The target is a DUF86 domain-containing protein from Thermus: MLAAIANIQAFVQGLDQESFAKDAKTLRAVTYEFVVMGEAVARLPEEFLEAYPHLPWRAIKALRNYAVHEYFRLSPQVLWQIVSEELEPLKRELERILKEL

The starting binder is a 126-residue nanobody (VHH): QVQLVESGGGLVQAGDSLRLSCAASGRLFHIIILAWFRQAPGKEREFVAAIIRVIDTTYYADSVRGRFTISKDNAKNTVNLRMNSLKSEDTAIYYCAASREDVPLERFSVSHVNYWGQGTQVTVSS

Co-folded model of the target and the binder:
Amino acid sequence: MLAAIANIQAFVQGLDQESFAKDAKTLRAVTYEFVVMGEAVARLPEEFLEAYPHLPWRAIKALRNYAVHEYFRLSPQVLWQIVSEELEPLKRELERILKEL
Amino acid sequence: QVQLVESGGGLVQAGDSLRLSCAASGRLFHIIILAWFRQAPGKEREFVAAIIRVIDTTYYADSVRGRFTISKDNAKNTVNLRMNSLKSEDTAIYYCAASREDVPLERFSVSHVNYWGQGTQVTVSS
């Protein structure tokens, strides 16, 4: 999961919402990394997910399902919002959890 | 923590149109479904319309289908309800709602809602 977040942040470096939405190559690359994140969540034991219920496990799995089955209906603007505002808090919490293991 | 703030309510005449807005803030990554509910005096809160946050799938209660449109403005993190052809029966407090649940919209109900706004009054006079 952390590697996928790092890839997304690198892919969008220097972009804004308008340029991101027009960049089909970057949109596909970012979408693939969300699929990778969702697969990683699916492999985690349920006990682990239940131990950290404040993390958006359901949303991550749901986003993977939409990316695989409904790719053309994904909103680039919502993806940008997730990438620009929501991934960094998730990354920090995952790093904290890893230090505890 | 998600915060929802409704606006746009008011007093209108039957047949008029009105647009409600809901500003969402906080940790939105958790949110799968955004919706509007309403509560008329003496009645239970009822579903009006819902939209999935990351795709354009919508669903409407039968009583509002064809008259109301739910939409989102992702740049402003708002969900909107455009209400056309308003009737006196539409008089209610309208609540913005957000859910972390991944359920089909046709089964979405008050039991799935995790966050509510304060509500905005819509009054339709004849």

The site is mostly helical, with adjoining loops. At the start, the binder's CDR1 lies around target P56 and A59, CDR2 covers target Y66, R73 and V78, and CDR3 reaches target R58. Numbering runs sequentially along each chain, without an antibody scheme. All structures and outcomes here are computed, and none is measured. Each step makes replacements in the running best, initially the starting binder.

Step 1. What does R100->S do in CDR3?

Prediction: Binding is expected to stay about the same. Arginine hydrogen-bonds to the backbone of target P53, whereas serine only grazes target R58, so that bond appears dispensable. The replacement is not kept.

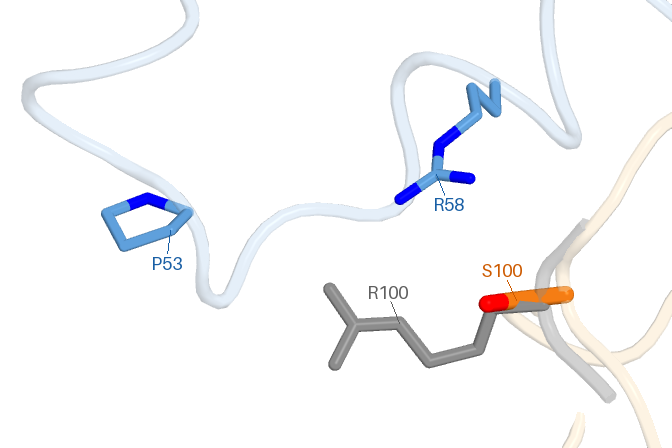
R100->S, with the old side chain in gray, the new one in orange, and target P53 and R58 in blue. Dashes in these pictures mark polar contacts in a single prediction; the text goes by what most predictions agree on, which may be fewer bonds.

Step 2. How does R53->L/R100->E/E101->Q fare?

Prediction: The set is predicted to weaken binding. Besides the bond to target P53, it gives up CDR2 R53's salt bridge to target E86 and hydrogen bond to Q81, and CDR3 E101's bridge to target R58. No reliable pose emerges. Lost charge pairing is a plausible cause, though no replacement is isolated.

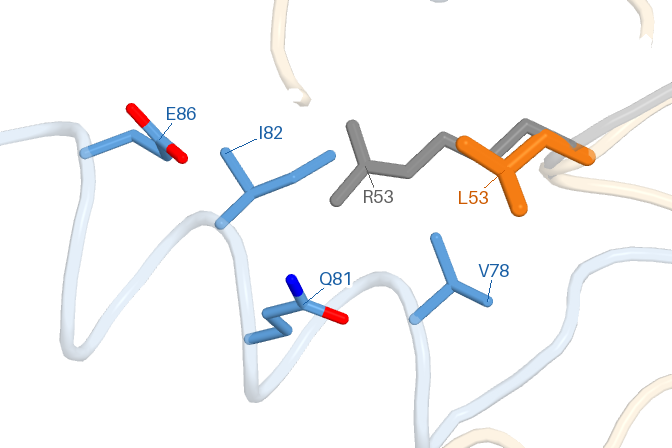
R53->L beside target V78, Q81, I82 and E86.

Step 3. What follows from F29->W/R53->N/I55->V?

Prediction: The combination is computed to be unfavorable, and the binder's placement becomes uncertain. In CDR1, F29 nestles among target P56, I60, I82, E86 and L90, where tryptophan may be too large. In CDR2, asparagine cannot retain the salt bridge to target E86, and valine shortens a side chain resting on target Y66, R73 and L74. Their effects cannot be separated.

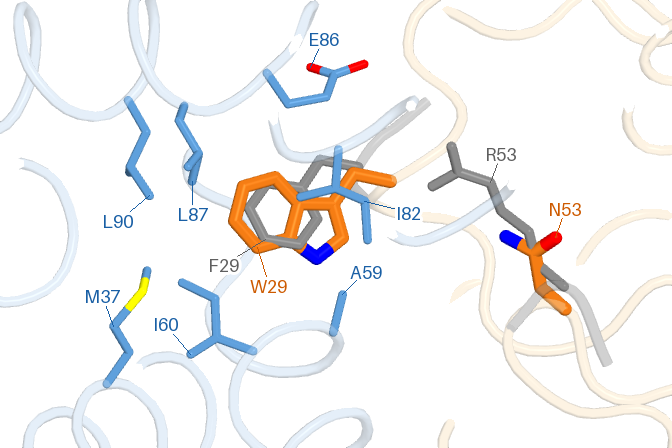
F29->W/R53->N with target I60, I82, E86 and L90.

Step 4. What about I55->F alone?

Prediction: It is expected to hurt. Isoleucine fits against target Y66, R73 and L74, while the phenylalanine variant has no dependable bound arrangement. There may be too little room for an aromatic ring.

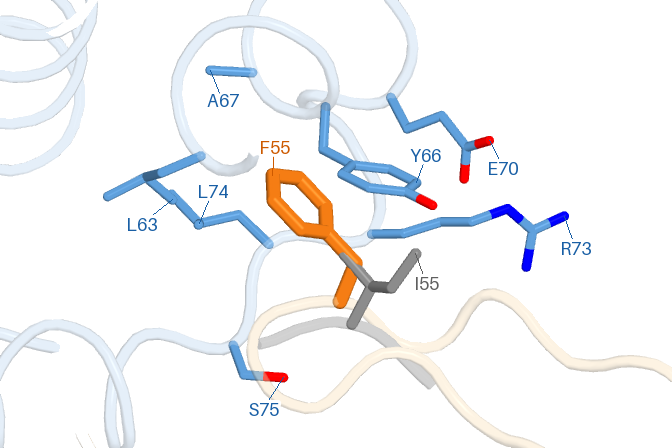
I55->F among target Y66, E70, R73 and L74.

Step 5. How does L28->F/F29->L/T57->L compare?

Prediction: It is predicted to impair binding, leaving the new contacts unresolved. Binder L28 only brushes target Q81 and E86, but the other replacements reshape F29's hydrophobic packing and remove the T57 hydroxyl from a position that hydrogen-bonds to target R73. Any of them could contribute.

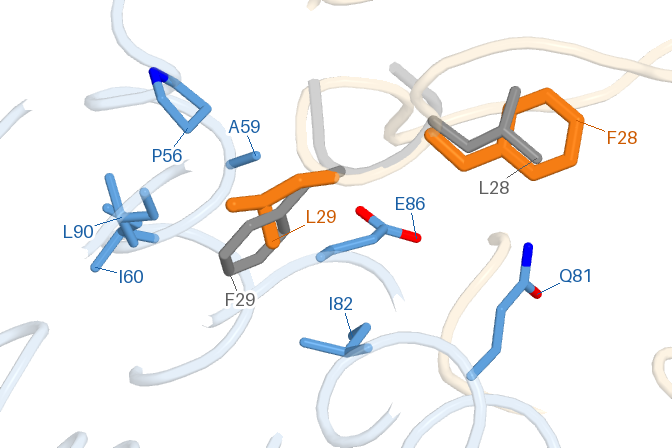
L28->F/F29->L near target P56, Q81, I82 and E86.

Step 6. What is the effect of L28->S/F29->N/R53->K?

Prediction: These replacements are expected to hurt, and no convincing complex forms. Lysine preserves the positive charge facing target E86, though with different hydrogen-bonding geometry. Asparagine brings a polar amide to the greasy patch around target I82 and L90, a possible cost that is not tested separately.

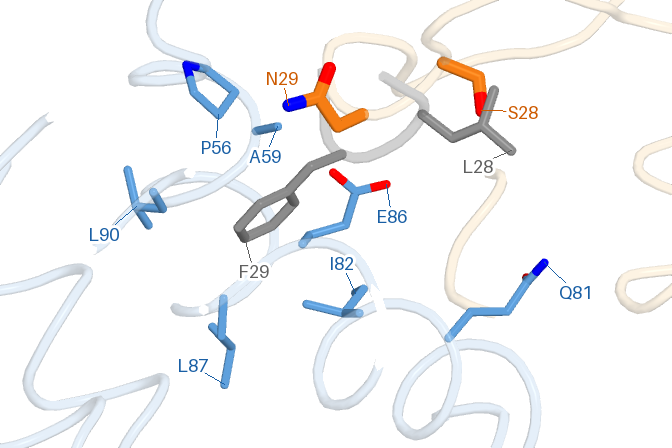
L28->S/F29->N with target P56, I82, E86 and L90.

Step 7. How does the binder respond to F29->H?

Prediction: Histidine is predicted to weaken binding, with no trustworthy pose. It retains a ring but is more polar than phenylalanine, suggesting that the patch around target P56, I60 and L90 prefers a nonpolar partner.

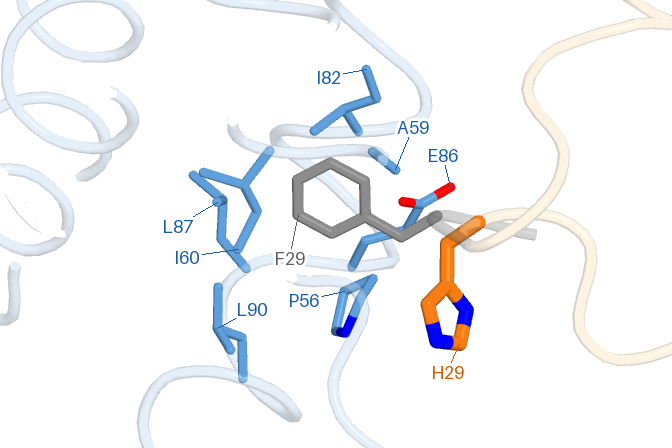
F29->H amid target P56, I60, I82 and L90.

Step 8. What happens with T57->R?

Prediction: The replacement is computed to be roughly neutral. A hydrogen bond to target R73 gives way to a salt bridge with target E70, while binder D56 loses its bridge to target R73. Gains and losses may cancel, and the starting binder remains the running best.

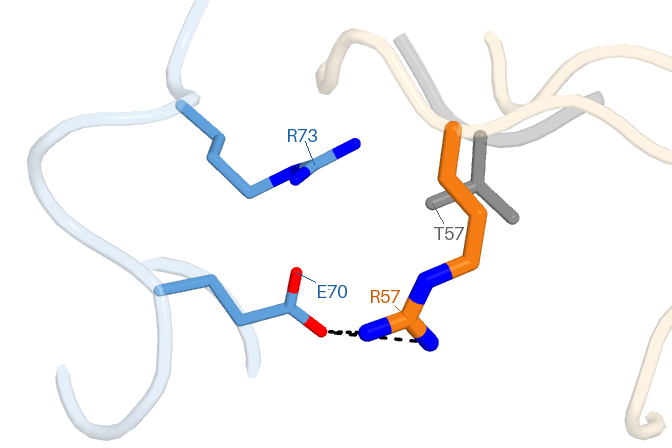
T57->R beside target E70 and R73.

Step 9. What does the charge reversal R100->E do?

Prediction: Little change in binding is expected, and it is not kept. Glutamate loses the bond to target P53 and makes only glancing contact with R58. This tolerance points toward binder positions 53 or 101 as the trouble in step 2.

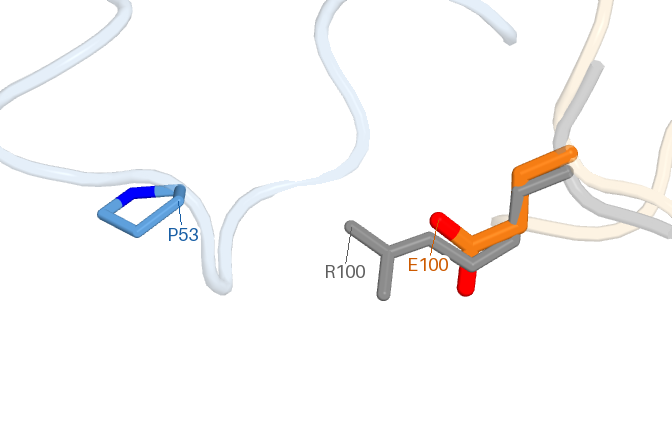
R100->E near target P53.

Step 10. Where does L28->I/R53->G/I55->T lead?

Prediction: The set is computed to be unfavorable, and its docking is uncertain. Position 28 is peripheral, but glycine removes the side chain engaging target V78, Q81 and E86 and may loosen CDR2. Threonine also trims the side chain beside target Y66. This step alone cannot apportion the loss.

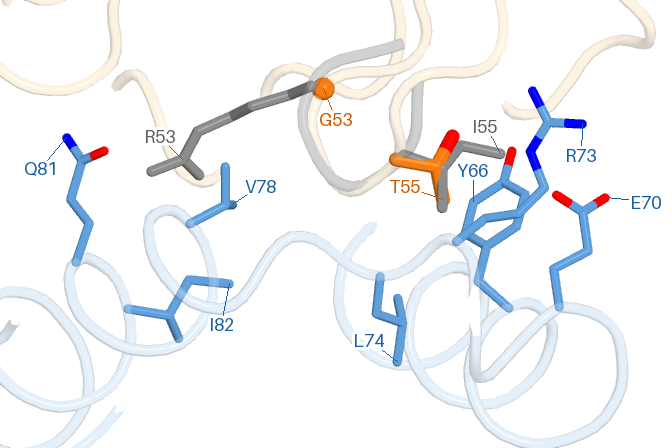
R53->G/I55->T with target Y66, R73, V78 and Q81.

Step 11. How does V54->N fare in CDR2?

Prediction: It is predicted to impair binding. Valine sits against target L63, Y66 and V78 while its backbone hydrogen-bonds to that of target S75. With asparagine the binder cannot be placed reliably, perhaps because burying an amide among those side chains is costly.

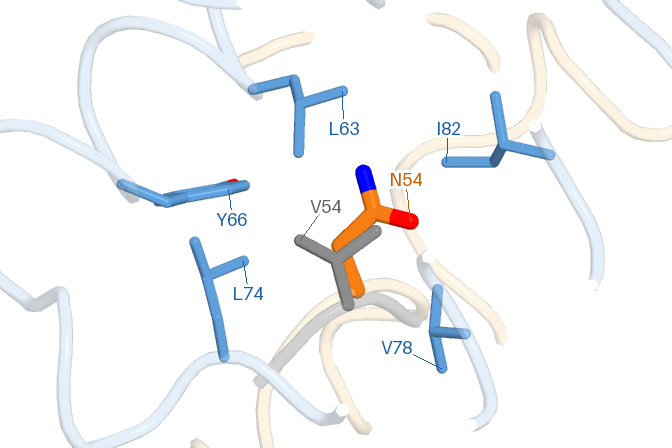
V54->N among target L63, Y66, L74 and V78.

Step 12. What comes of F29->V/R53->T/T57->I?

Prediction: Together they are expected to hurt, and the new contacts are unclear. Valine offers less surface to the patch around target I82, threonine cannot form a salt bridge with target E86, and isoleucine has no hydroxyl for target R73. No single cause is established.

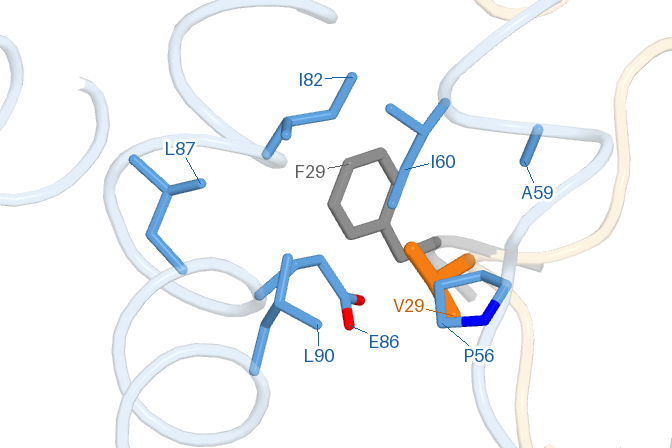
F29->V with target P56, I60, I82 and L90.

Step 13. What does L28->A change?

Prediction: Computed binding is essentially unchanged. Leucine skims target Q81 and E86, and alanine skims only E86, so this side chain seems to contribute little. The running best retains leucine.

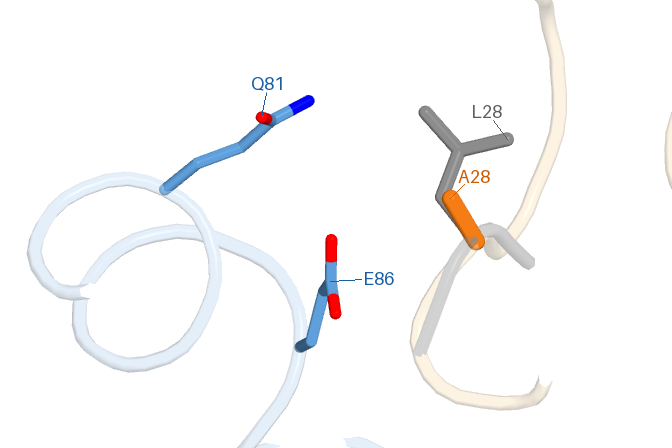
L28->A near target Q81 and E86.

Step 14. How does R100->D compare?

Prediction: It is expected neither to help nor to hurt, and is not adopted. Aspartate trades the backbone bond to target P53 for a salt bridge with target R58. Binder E101 already pairs with that arginine, which may limit the value of another acid.

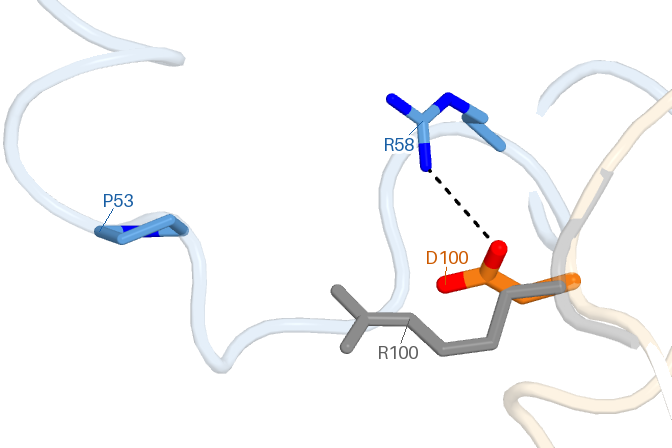
R100->D beside target P53 and R58.

Step 15. What results from H30->L/D56->Q/R100->D?

Prediction: Modelled binding stays about level, so the starting binder stands. Leucine keeps histidine's contact with target P56 but loses those with H54 and L55. Glutamine exchanges the salt bridge to target R73 for a backbone hydrogen bond. Binder D100 takes over target R58 from binder E101, and binder D102 gains a hydrogen bond to target Y66. These exchanges may offset one another.

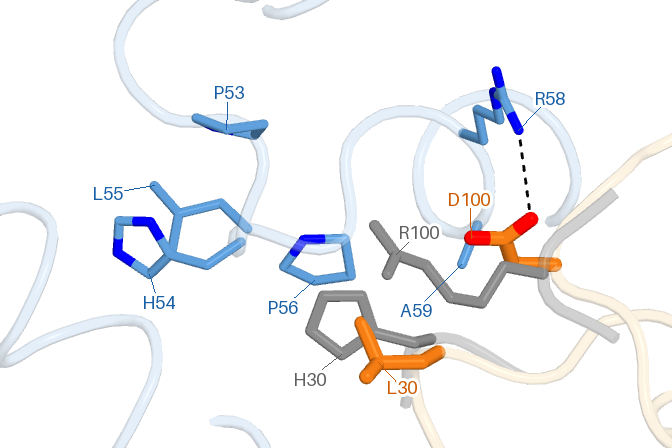
H30->L/R100->D with target H54, L55, P56 and R58.

Step 16. What happens with F29->I/I32->M/R100->S?

Prediction: The set is predicted to strengthen binding greatly and becomes the running best. I29 packs less widely than phenylalanine but keeps target P56 and the backbone hydrogen bond to target E86. At CDR1 position 32, isoleucine touches target R58, A59 and A62; the longer, flexible methionine leaves R58 and extends to L63 and Y66. S100 settles against target R58 and A59.

Elsewhere, binder V54 gains contact with target L74, binder I55 with target E70, and binder D102 hydrogen-bonds to target N65. Binder D56 and N74 lose their respective polar links to target R73 and S75. Since R100->S alone is neutral, the CDR1 replacements probably matter, perhaps by seating the loops better along the helix, but neither can be credited individually.

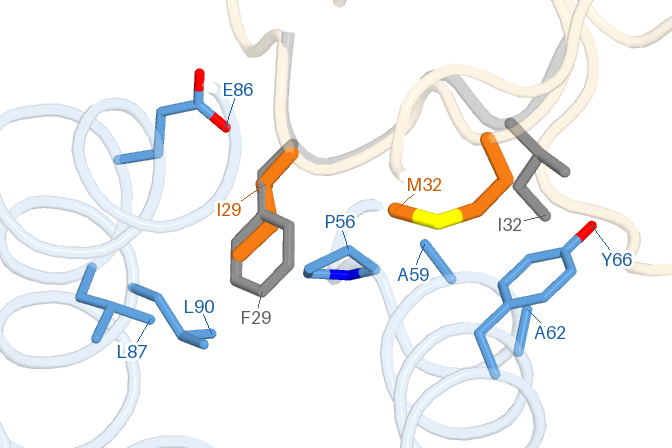
F29->I/I32->M with target P56, A59, A62, Y66 and E86.

Step 17. What is the effect of I29->F/M32->I/V54->I?

Prediction: It is computed to be strongly unfavorable, with no credible pose, and is discarded. The reversions remove the methionine that reaches target L63 and Y66, while position 54 grows against target Y66, L74 and V78. This variant differs from that of step 1 only by V54->I, suggesting that the extra bulk fits poorly, at least in that background.

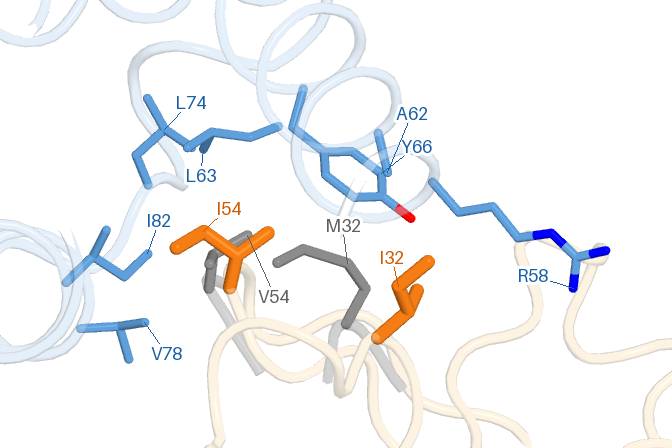
M32->I/V54->I among target A62, L63, Y66 and V78.

Step 18. What does I55->T do on its own?

Prediction: It is predicted to improve binding and joins the running best. Isoleucine contacts target Y66, E70, R73 and L74, while threonine retains only R73, so the contacts do not explain the gain. A small polar group may suit this charged edge, consistent with phenylalanine's setback. The loss in step 10 may therefore stem from its other replacements, although the background differs.

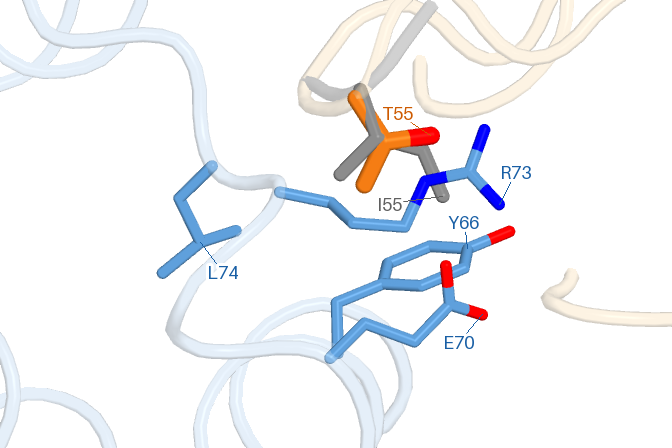
I55->T beside target Y66, E70, R73 and L74.

Step 19. How does R27->V/M32->F/E101->Y fare?

Prediction: The combination is predicted to weaken binding sharply and is not kept. In CDR1, R27 rests on target P89 and forms a salt bridge with E93, whereas valine touches target P56. F32 meets target P56 and A59 but loses A62, L63 and Y66. Y101 lies against target R58 without glutamate's charge pairing. Both the lost bridges and the lost helix packing could contribute.

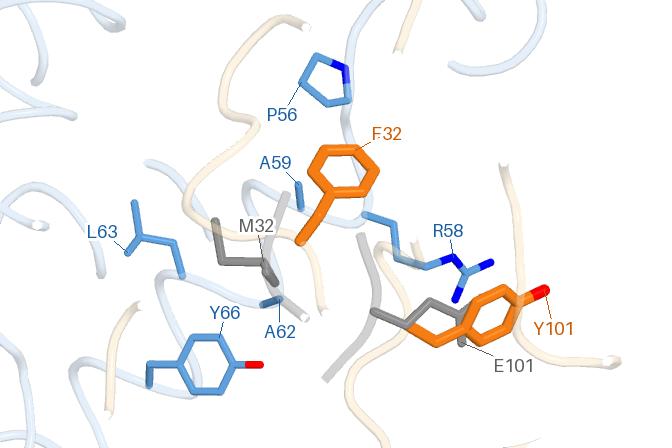
M32->F/E101->Y with target P56, R58, A59, A62 and Y66.

The overall best carries F29->I/I32->M/I55->T/R100->S and is predicted to bind far better than the start, with moderate confidence in its modelled interface: QVQLVESGGGLVQAGDSLRLSCAASGRLIHIMILAWFRQAPGKEREFVAAIIRVTDTTYYADSVRGRFTISKDNAKNTVNLRMNSLKSEDTAIYYCAASSEDVPLERFSVSHVNYWGQGTQVTVSS

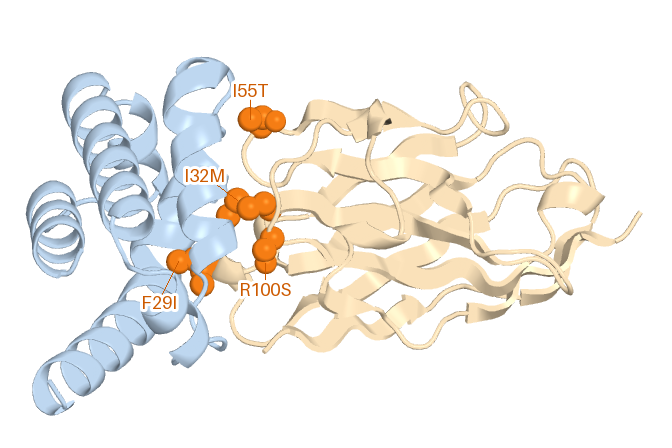
The whole final complex, with the target in pale blue, the binder in pale orange, and side chains that differ from the start as orange spheres.

For this target, the predictions favor a nonpolar center: binder I29 on target P56, a flexible M32 along target A59, A62, L63 and Y66, and a compact V54 against target Y66 and L74. The support for I29 and M32 comes jointly, alongside S100. Beside target R73, they favor a small polar threonine at binder position 55.

Around that center, they favor keeping binder R53, E101 and R27 paired with target E86, R58 and E93 respectively, although these positions are changed only in combinations. Binder position 28 tolerates alanine, and 100 accepts serine or either charge. The predictions argue against histidine at binder position 29, asparagine or probably extra bulk at 54, and phenylalanine at 55, and they show no net reward for a new salt bridge from 57 or 100.